The target was a cytochrome c domain-containing protein.

Target sequence: MLFQLKSIKPVLLSATLLLISAPSVFADDKPYTVTNGNELDASSYAGFKLYRNFCARCHGTYGQGMVGPNLAESLKVISKDEFFNTVEHGKTGTIGSMPAWSSNAKVMKGREDIYNYLKARADGAIGEVKPKKAN

Starting antibody Fv, numbered sequentially along each chain (H: heavy, L: light; target residues take no prefix): VH: EVQLVQSGAEVKKPGSSVKVSCKASGGTFSKLAFSWVRQAPGQGLEWMGVIYLFKDIINYAQKFQGRVTITADESTSTAYMELSSLRSEDTAVYYCARDRGFGLTLASWGQGTLVTVSS VL: NFMLTQPHSVSESPGKTVTISCTRSSGEEKLEFVQWYQQRPGSAPTTVIYEANKRPSGVPDRFSGSIDSSSNSASLTISGLKTEDEADYYCQSFDIDTYQYVFGGGTKLTVL

Folding the sequences together gives this model.
């Protein structure tokens, strides 16, 4: 495999050649927009506010973990559907459990907004800073 | 149902330290959390700090940072609060309470320990 | 940290209803979780409401809690007031920015 690596530009590997000719143009399908490192789109900002009110005391002010897991790490690997299922139904962990939120109308209505904020954290688009709503 | 029994009243001189104990029965001690709250005579409740045993996390009230130390001994199912550099304004009843987590409730309160600081 | 303001005292007759308020002083953040503690003279506090509106086992259903988002305040309501309800009542919340517990100053309820 190393034989040509040096010369392989190939992003081309065919599959790639034509198909990956512009991998970097695979658009930013992110569910959030972050400007200046601290300005969130309306959905993600609403998600941060819901996160603070309902999630942060266990998961840290910015999702970095406290007695509950670091969600900025967890959302690097869990899917949106898995996130929604865990929020709705809860989860039993080794030391304790995350409560189900199915009976909380604010959390259930805003769970996608919460996901959008936490995904921005997991992707590194926003750090452990207090966000602002973008204009 | 966790029950909490605290150590007896103490009289202390200014500049000394006091260590109040809180023995828990019921529940699994290593999975509990305990807050300490004090009440000066005729005054309201004042939070001092919390220990989360299941995560080895301790959080102190900013007012008491540097003077308060919260510990626990699993072998005796006992939580401790030590307040150093005592002053007359530290005269209060000191309570331990089972903390159900993260500002959600303080349940199961101990009976309180009167600490009097006088010369 | 924010502050929680309670009336210093309230009074009402047996059988009536009393409401004790608890107002958050500052910030854009809304109260979402407020605890209420009852303290009779000479006794340790006991929890009568947690998480804004939930009652611990053994607390009568005449104790209820609510939050008014527009005034950013919580209320403890005691209906069918009894002389045994005469006590000090404290609200408590949590400052998520500093991880600090915040208590109100307390309200003395007199039952006349």
């Amino acid at each position: 495999m190393l034989f040509q690596l040096k010369s392989i530009k190939p992003v081309l590997l065919s599959a790639t050649l034509l198909l990956i000719s512009a991998p970097s143009v695979f658009a930013d399908d992110k569910p959030y927009t972050v400007t200046n490192g601290n300005e969130l789109d309306a959905s993600s900002y609403a998600g941060f506010k819901l996160y603070r009110n309902f999630c942060a005391r266990c998961h840290g002010t910015y999702g970095q973990g406290m007695v509950g897991p670091n969600l900025a790490e967890s959302l690097k690997v869990i899917s949106k559907d898995e996130f929604f299922n865990t929020v709705e139904h809860g989860k039993t962990g080794t030391i304790g459990s995350m409560p189900a939120w199915s009976s909380n109308a604010k959390v259930m209505k805003g769970r996608e907004d919460i996901y959008n904020y936490l995904k921005a954290r997991a992707d590194g688009a926003i750090g452990e800073v207090k966000p602002k709503k973008a204009n | 149902e966790v029950q909490l029994v605290q150590s007896g009243a103490e009289v202390k001189k200014p500049g000394s330290s006091v260590k109040v104990s809180c023995k828990a029965s019921g529940g699994t001690f290593s999975k509990l959390a305990f807050s300490w709250v004090r009440q000066a005579p005729g005054q309201g409740l004042e939070w001092m700090g919390v220990i989360y045993l299941f995560k080895d996390i301790i959080n102190y009230a900013q007012k008491f940072q540097g003077r308060v130390t919260i510990t626990a001994d699993e072998s005796t199912s006992t939580a401790y609060m030590e307040l150093s550099s005592l002053r007359s304004e530290d005269t209060a009843v000191y309570y331990c309470a089972r903390d159900r987590g993260f500002g959600l409730t303080l349940a199961s309160w101990g009976q309180g320990t009167l600490v009097t600081v006088s010369s | 940290n924010f502050m929680l303001t309670q009336p210093h005292s309230v009074s009402e007759s047996p059988g009536k209803t009393v409401t004790i308020s608890c107002t958050r002083s500052s910030g854009e953040e809304k109260l979402e979780f407020v605890q209420w503690y009852q303290q009779r003279p000479g006794s340790a506090p006991t929890t009568v409401i947690y998480e804004a509106n939930k009652r611990p086992s053994g607390v009568p259903d005449r104790f209820s809690g609510s939050i008014d988002s527009s005034s950013n305040s919580a209320s403890l309501t005691i209906s069918g007031l009894k002389t045994e309800d005469e006590a000090d009542y404290y609200c408590q919340s949590f400052d998520i920015d500093t991880y600090q517990y915040v208590f109100g100053g307390g309200t003395k309820l007199t039952v006349l």

Every structure and outcome here reflects a computed view of the interface, not a laboratory measurement.

## Design 1: L:Asp97Arg

In the starting design, the first template, L:Asp97 of CDR-L3 formed a salt bridge with Arg52. All told, the L:Asp97Arg variant was predicted to bind the target far more weakly. No reliable binding pose emerged. Placing a positive charge opposite Arg52 probably turned attraction into repulsion.

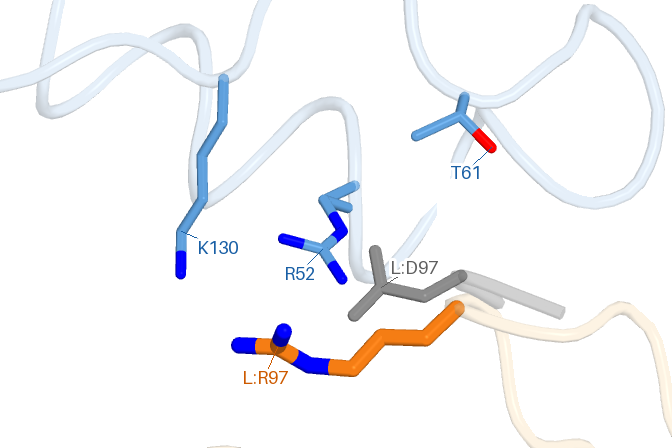
L:Asp97Arg, with the old side chain in gray, the new one in orange, and target Arg52, Thr61 and Lys130 in blue. The close-ups each come from a single predicted structure, whose polar contacts are dashed; the text counts only contacts that most of the models share.

## Design 2: L:Ile96Trp

L:Ile96 of CDR-L3 rested against Ala56 and Arg57, and its backbone hydrogen-bonded to Thr61. Under L:Ile96Trp, the interface was expected to become much weaker, so the template stayed. The complex could not be modelled with confidence; the indole may have been too large for this site.

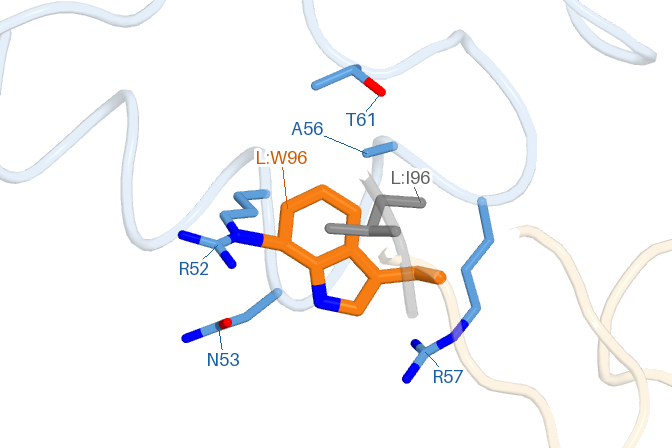
L:Ile96Trp beside target Arg52, Asn53, Ala56, Arg57 and Thr61.

## Design 3: H:Ala107Ile

H:Ala107 of CDR-H3 had no consistent contact with the target. The prediction was that H:Ala107Ile, if tested, would come out about level with the template, and it was not kept. Isoleucine likewise stayed out of the interface, which likely explained the tolerance, although H:Tyr52 gained contact with Met66.

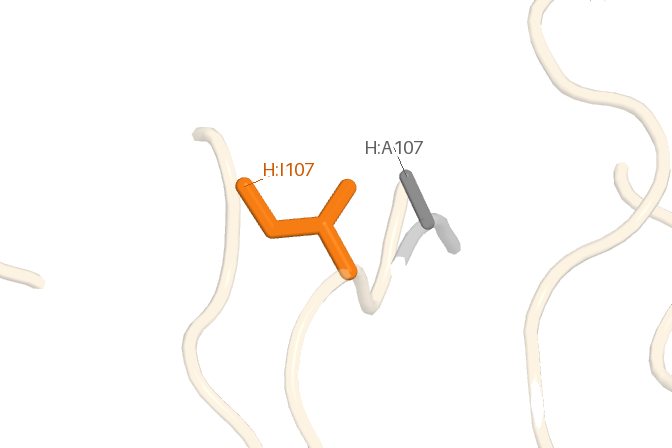
H:Ala107Ile, with no target residue close enough to draw.

## Design 4: H:Phe102Thr + L:Phe33Glu

H:Phe102 of CDR-H3 lay against Arg57, Cys58 and Val67, and L:Phe33 of CDR-L1 against Phe54 and Arg57. In this double variant, the modelled interaction was weakened, and the pair was dropped.

Threonine only grazed the former partners of H:Phe102. Glutamate left Phe54 but stayed against Arg57 and formed a salt bridge with it. L:Ile96 gained contact with Arg52, while L:Tyr99 lost its Arg57 contact and its hydrogen bond to the Gly60 backbone. The new charge pair apparently could not replace the aromatic packing, though neither mutation was isolated.

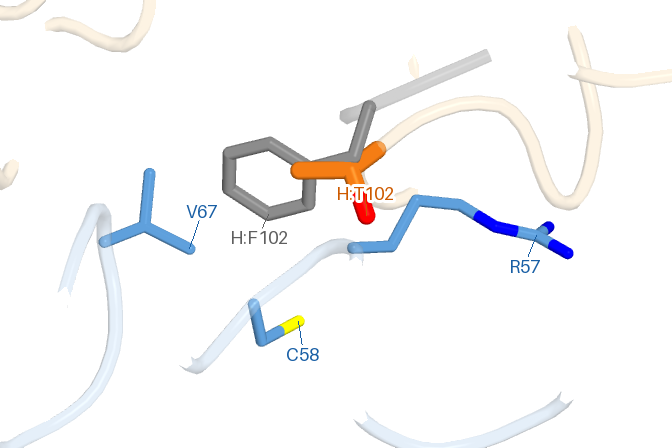
H:Phe102Thr beside target Arg57, Cys58 and Val67.

## Design 5: H:Leu104Arg + L:Ile96Val

H:Leu104 of CDR-H3 leaned on Arg57, and L:Ile96 contacted Ala56, Arg57 and Thr61. The variant was predicted to bind about as well as the template, which was retained.

The new arginine hardly reached Arg57, as might be expected of like charges, but the H:Phe102 backbone gained a hydrogen bond to that residue. Valine traded Arg57 for Arg52 and kept Ala56 and Thr61. Gains and losses may have cancelled.

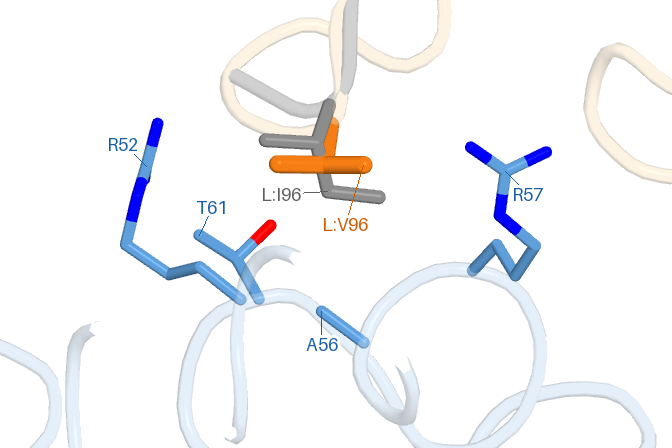
L:Ile96Val beside target Arg52, Ala56, Arg57 and Thr61.

## Design 6: L:Glu32Leu

L:Glu32 of CDR-L1 touched Asn53 and Phe54 and formed a salt bridge with Lys106. All told, the L:Glu32Leu variant bound essentially no differently in the prediction and was set aside. Leucine kept only Asn53, and L:Tyr99 lost its bond to the Gly60 backbone. A new salt bridge from L:Asp97 to Lys130, and contact between L:Ile96 and Arg52, may have compensated.

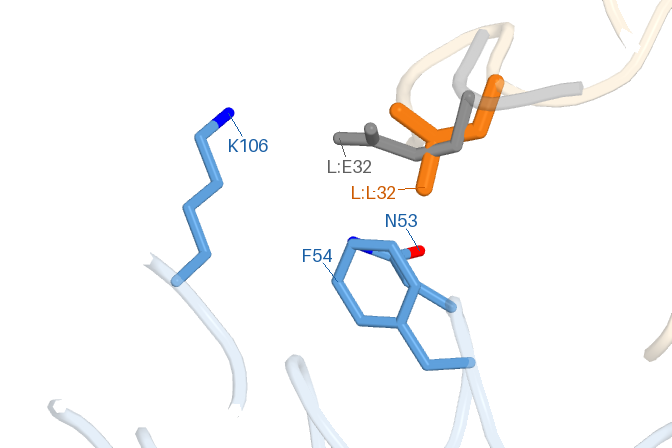
L:Glu32Leu beside target Asn53, Phe54 and Lys106.

## Design 7: L:Glu29Asp

L:Glu29 of CDR-L1 formed a salt bridge with Arg52. Under L:Glu29Asp, the interface was predicted to become stronger, and this design became the template. Aspartate kept the bridge and also nestled against Arg52, as did L:Ile96. One methylene shorter, the side chain probably allowed a snugger fit with the same charge.

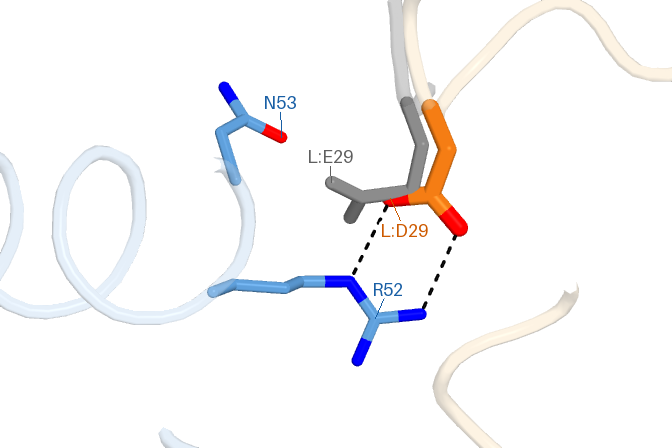
L:Glu29Asp beside target Arg52 and Asn53.

## Design 8: L:Asp29Gln

L:Asp29 held Arg52 through both charge and close contact. If tested, L:Asp29Gln was expected to come out behind the template, so aspartate stayed. Glutamine merely brushed Arg52 and Asn53. A neutral amide cannot form a salt bridge, which suggested that polarity alone was insufficient here.

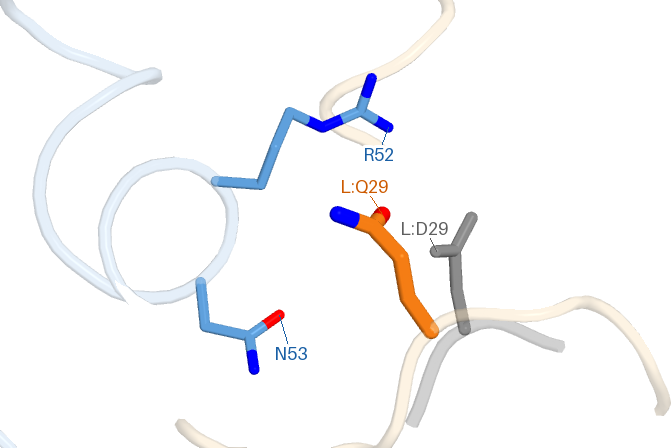
L:Asp29Gln beside target Arg52 and Asn53.

## Design 9: H:Ile57Tyr

H:Ile57 of CDR-H2 sat on the hydrophobic pair Met66 and Val67. In the H:Ile57Tyr variant, the computed interaction was preserved, and the template stood. Tyrosine contacted only Met66; its broad ring perhaps made up for losing Val67.

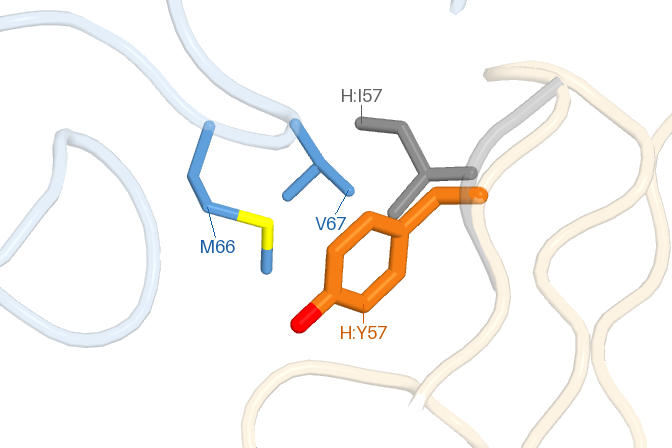
H:Ile57Tyr beside target Met66 and Val67.

## Design 10: H:Phe102Gln + L:Asp97Tyr

H:Phe102 covered Arg57, Cys58 and Val67, while L:Asp97 paired with Arg52. The variant was predicted to bind less avidly than the template and was discarded.

Glutamine touched Cys58 and Pro99. Tyrosine spread across Phe48, Arg52, Thr61 and Lys130, without the salt bridge. Elsewhere, L:Ile96 settled against Thr61 and L:Phe33 lost contact with Trp101. The missing charge, the missing phenyl ring or both could have been responsible.

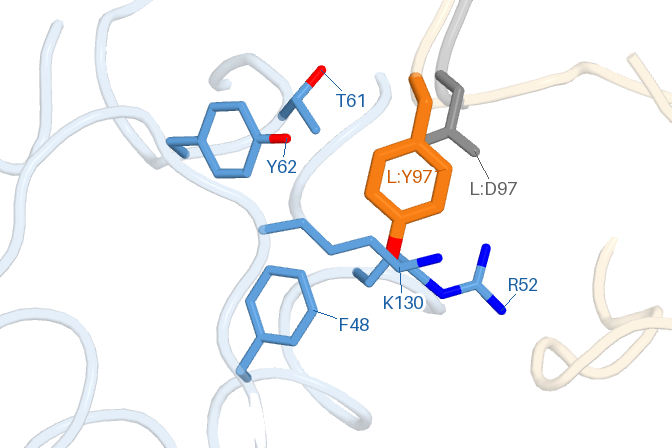
L:Asp97Tyr beside target Phe48, Arg52, Thr61, Tyr62 and Lys130.

## Design 11: L:Ile96Val + L:Gln100Asn

In CDR-L3, L:Ile96 touched Arg52, Ala56 and Arg57 and bonded to Thr61 through its backbone, whereas L:Gln100 had no lasting target contact. All told, the variant was predicted to bind more strongly, and both mutations entered the template.

Valine kept all those partners except Arg57, asparagine remained outside the interface, and L:Tyr99 lost a hydrogen bond to the Arg57 backbone. These contacts did not explain the gain, and neither mutation could be credited alone.

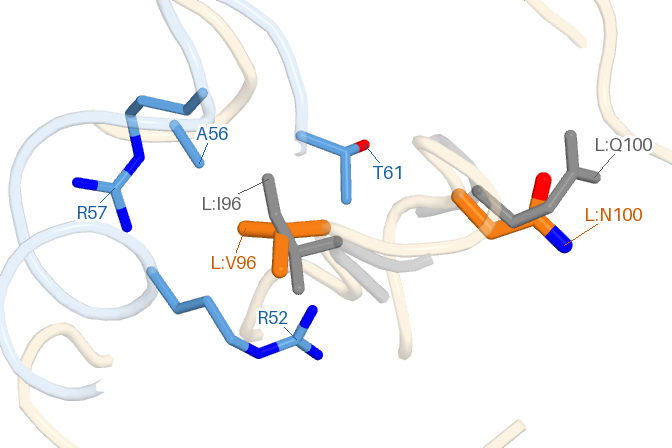
L:Ile96Val + L:Gln100Asn with target Arg52, Ala56, Arg57 and Thr61.

## Design 12: L:Lys30Asn

L:Lys30 of CDR-L1 only skimmed Asn53. Under L:Lys30Asn, the modelled interface became neither clearly stronger nor weaker, and lysine was retained. Asparagine made similarly marginal contact, likely explaining the lack of effect. Elsewhere, H:Phe102 exchanged Arg57 for Gly96 and Ser97, and L:Val96 left Arg52.

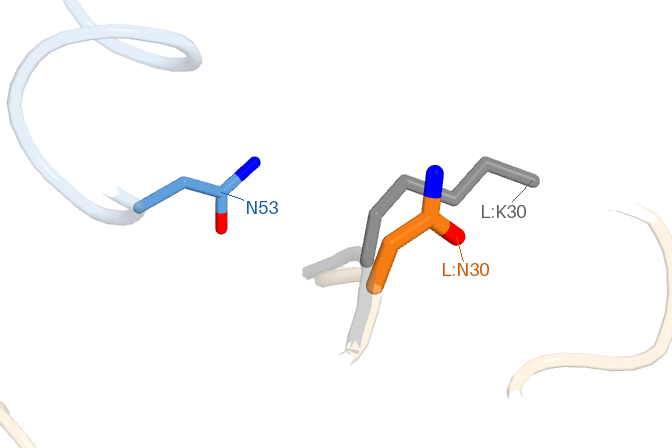
L:Lys30Asn beside target Asn53.

## Design 13: L:Tyr99Phe

L:Tyr99 of CDR-L3 hydrogen-bonded to the backbones of Ala56 and Gly60 and lay against Arg57 and Met66. If tested, L:Tyr99Phe was expected to finish roughly level with the template, and it was not adopted. Phenylalanine lost the hydrogen bonds but contacted Arg57, Gly60 and Met66, suggesting that the ring mattered more than the hydroxyl.

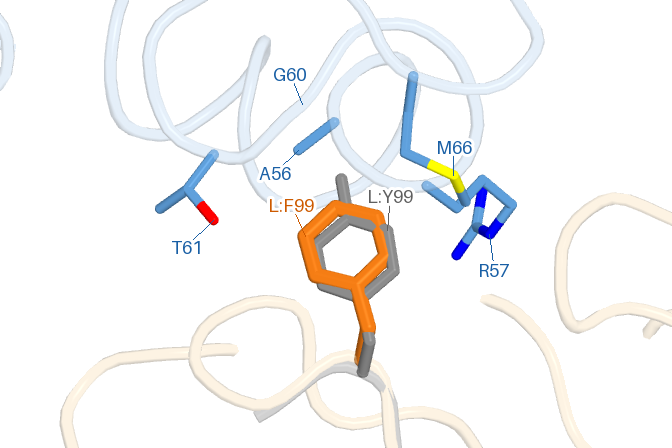
L:Tyr99Phe beside target Ala56, Arg57, Gly60, Thr61 and Met66.

## Design 14: L:Tyr101Phe

L:Tyr101 of CDR-L3 made no persistent target contact. In the L:Tyr101Phe variant, the predicted interaction was strengthened, making it the new template.

Phenylalanine also stayed clear of the target, but other contacts shifted. Hydrogen bonds formed from the L:Lys30 backbone to Asn53 and from L:Tyr99 to Thr61, and L:Val96 moved from Arg52 to Arg57. H:Phe102 lost Arg57, and L:Tyr99 lost its bond to the Ala56 backbone. Removing the hydroxyl may have helped indirectly by reseating the loops.

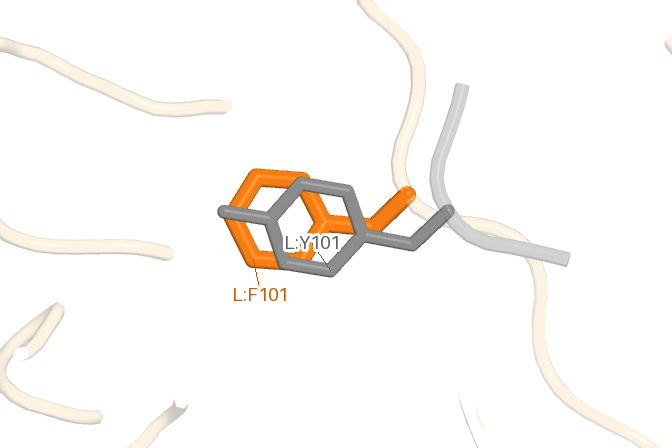
L:Tyr101Phe, with no target residue close enough to draw.

## Design 15: L:Asp29Ile

L:Asp29 still formed its salt bridge with Arg52. The L:Asp29Ile variant was predicted to bind far less avidly than the template and was rejected. It gave no dependable pose from which to read contacts. A branched, nonpolar side chain presumably suited the charged arginine poorly.

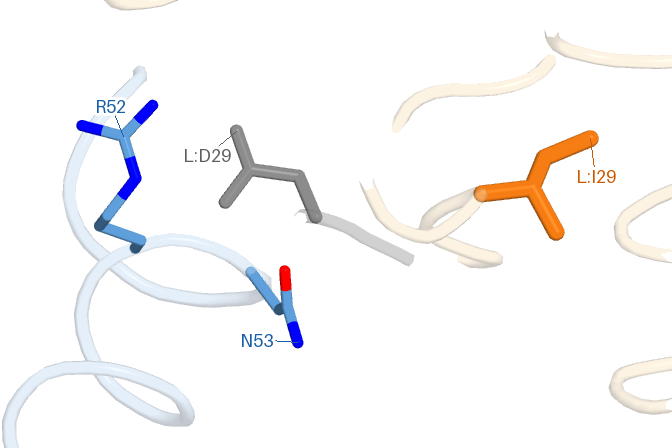
L:Asp29Ile laid onto the earlier design's pose, beside target Arg52 and Asn53.

## Design 16: H:Gly101Val

H:Gly101 of CDR-H3 had no stable contact with the target. All told, the H:Gly101Val variant was computed to bind more strongly, and it was kept. Valine just reached Gly96, while H:Phe102 lost Cys58, so the contacts offered little explanation. Replacing a flexible glycine may have steadied the loop.

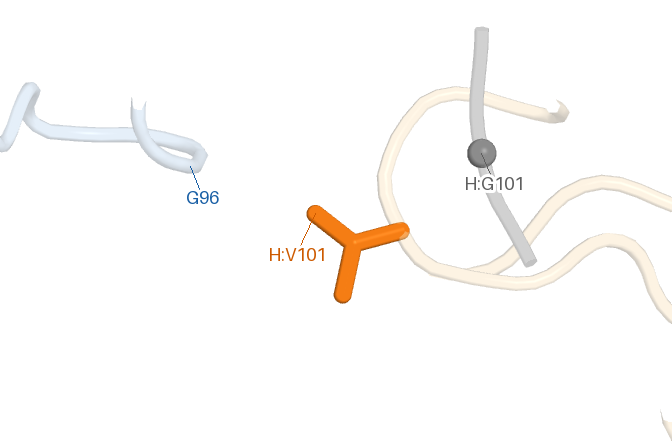
H:Gly101Val beside target Gly96.

## The final design

Design 16 was the best overall, carrying H:Gly101Val + L:Glu29Asp + L:Ile96Val + L:Gln100Asn + L:Tyr101Phe. Its predicted binding was far better than that of the start, and its interface was modelled with confidence.

Final sequence: VH: EVQLVQSGAEVKKPGSSVKVSCKASGGTFSKLAFSWVRQAPGQGLEWMGVIYLFKDIINYAQKFQGRVTITADESTSTAYMELSSLRSEDTAVYYCARDRVFGLTLASWGQGTLVTVSS VL: NFMLTQPHSVSESPGKTVTISCTRSSGEDKLEFVQWYQQRPGSAPTTVIYEANKRPSGVPDRFSGSIDSSSNSASLTISGLKTEDEADYYCQSFDVDTYNFVFGGGTKLTVL

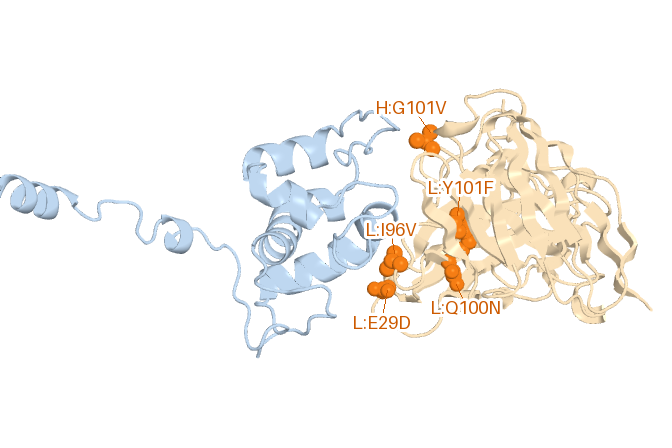
The final complex, with the target in pale blue, the binder in pale orange and side chains that differ from the start as orange spheres.

## What the target wanted

The predictions favored acidic side chains facing Arg52, namely L:Asp29 and L:Asp97, with aspartate preferred to glutamate at L:29. Around Arg57, the best design used aromatic and aliphatic residues: L:Phe33, L:Phe94, L:Val96 and H:Leu104. The target loops bearing Met66, Val67 and Ile95 to Ser97 met a largely hydrophobic surface that included H:Tyr52, H:Phe54, H:Ile57, H:Phe102 and L:Tyr99. Several of these were never varied, but tyrosine was tolerated at H:57 and phenylalanine at L:99.

Positions with little or no contact also mattered, since the predictions favored phenylalanine at L:101 and valine at H:101, possibly for loop shape. The salt bridge from L:Glu32 to Lys106 appeared dispensable. The predictions argued against uncharged residues at L:29, a positive charge at L:97 and a bulky ring at L:96. With less certainty, because only paired mutations tested them, they also disfavored polar replacements for H:Phe102 and L:Phe33.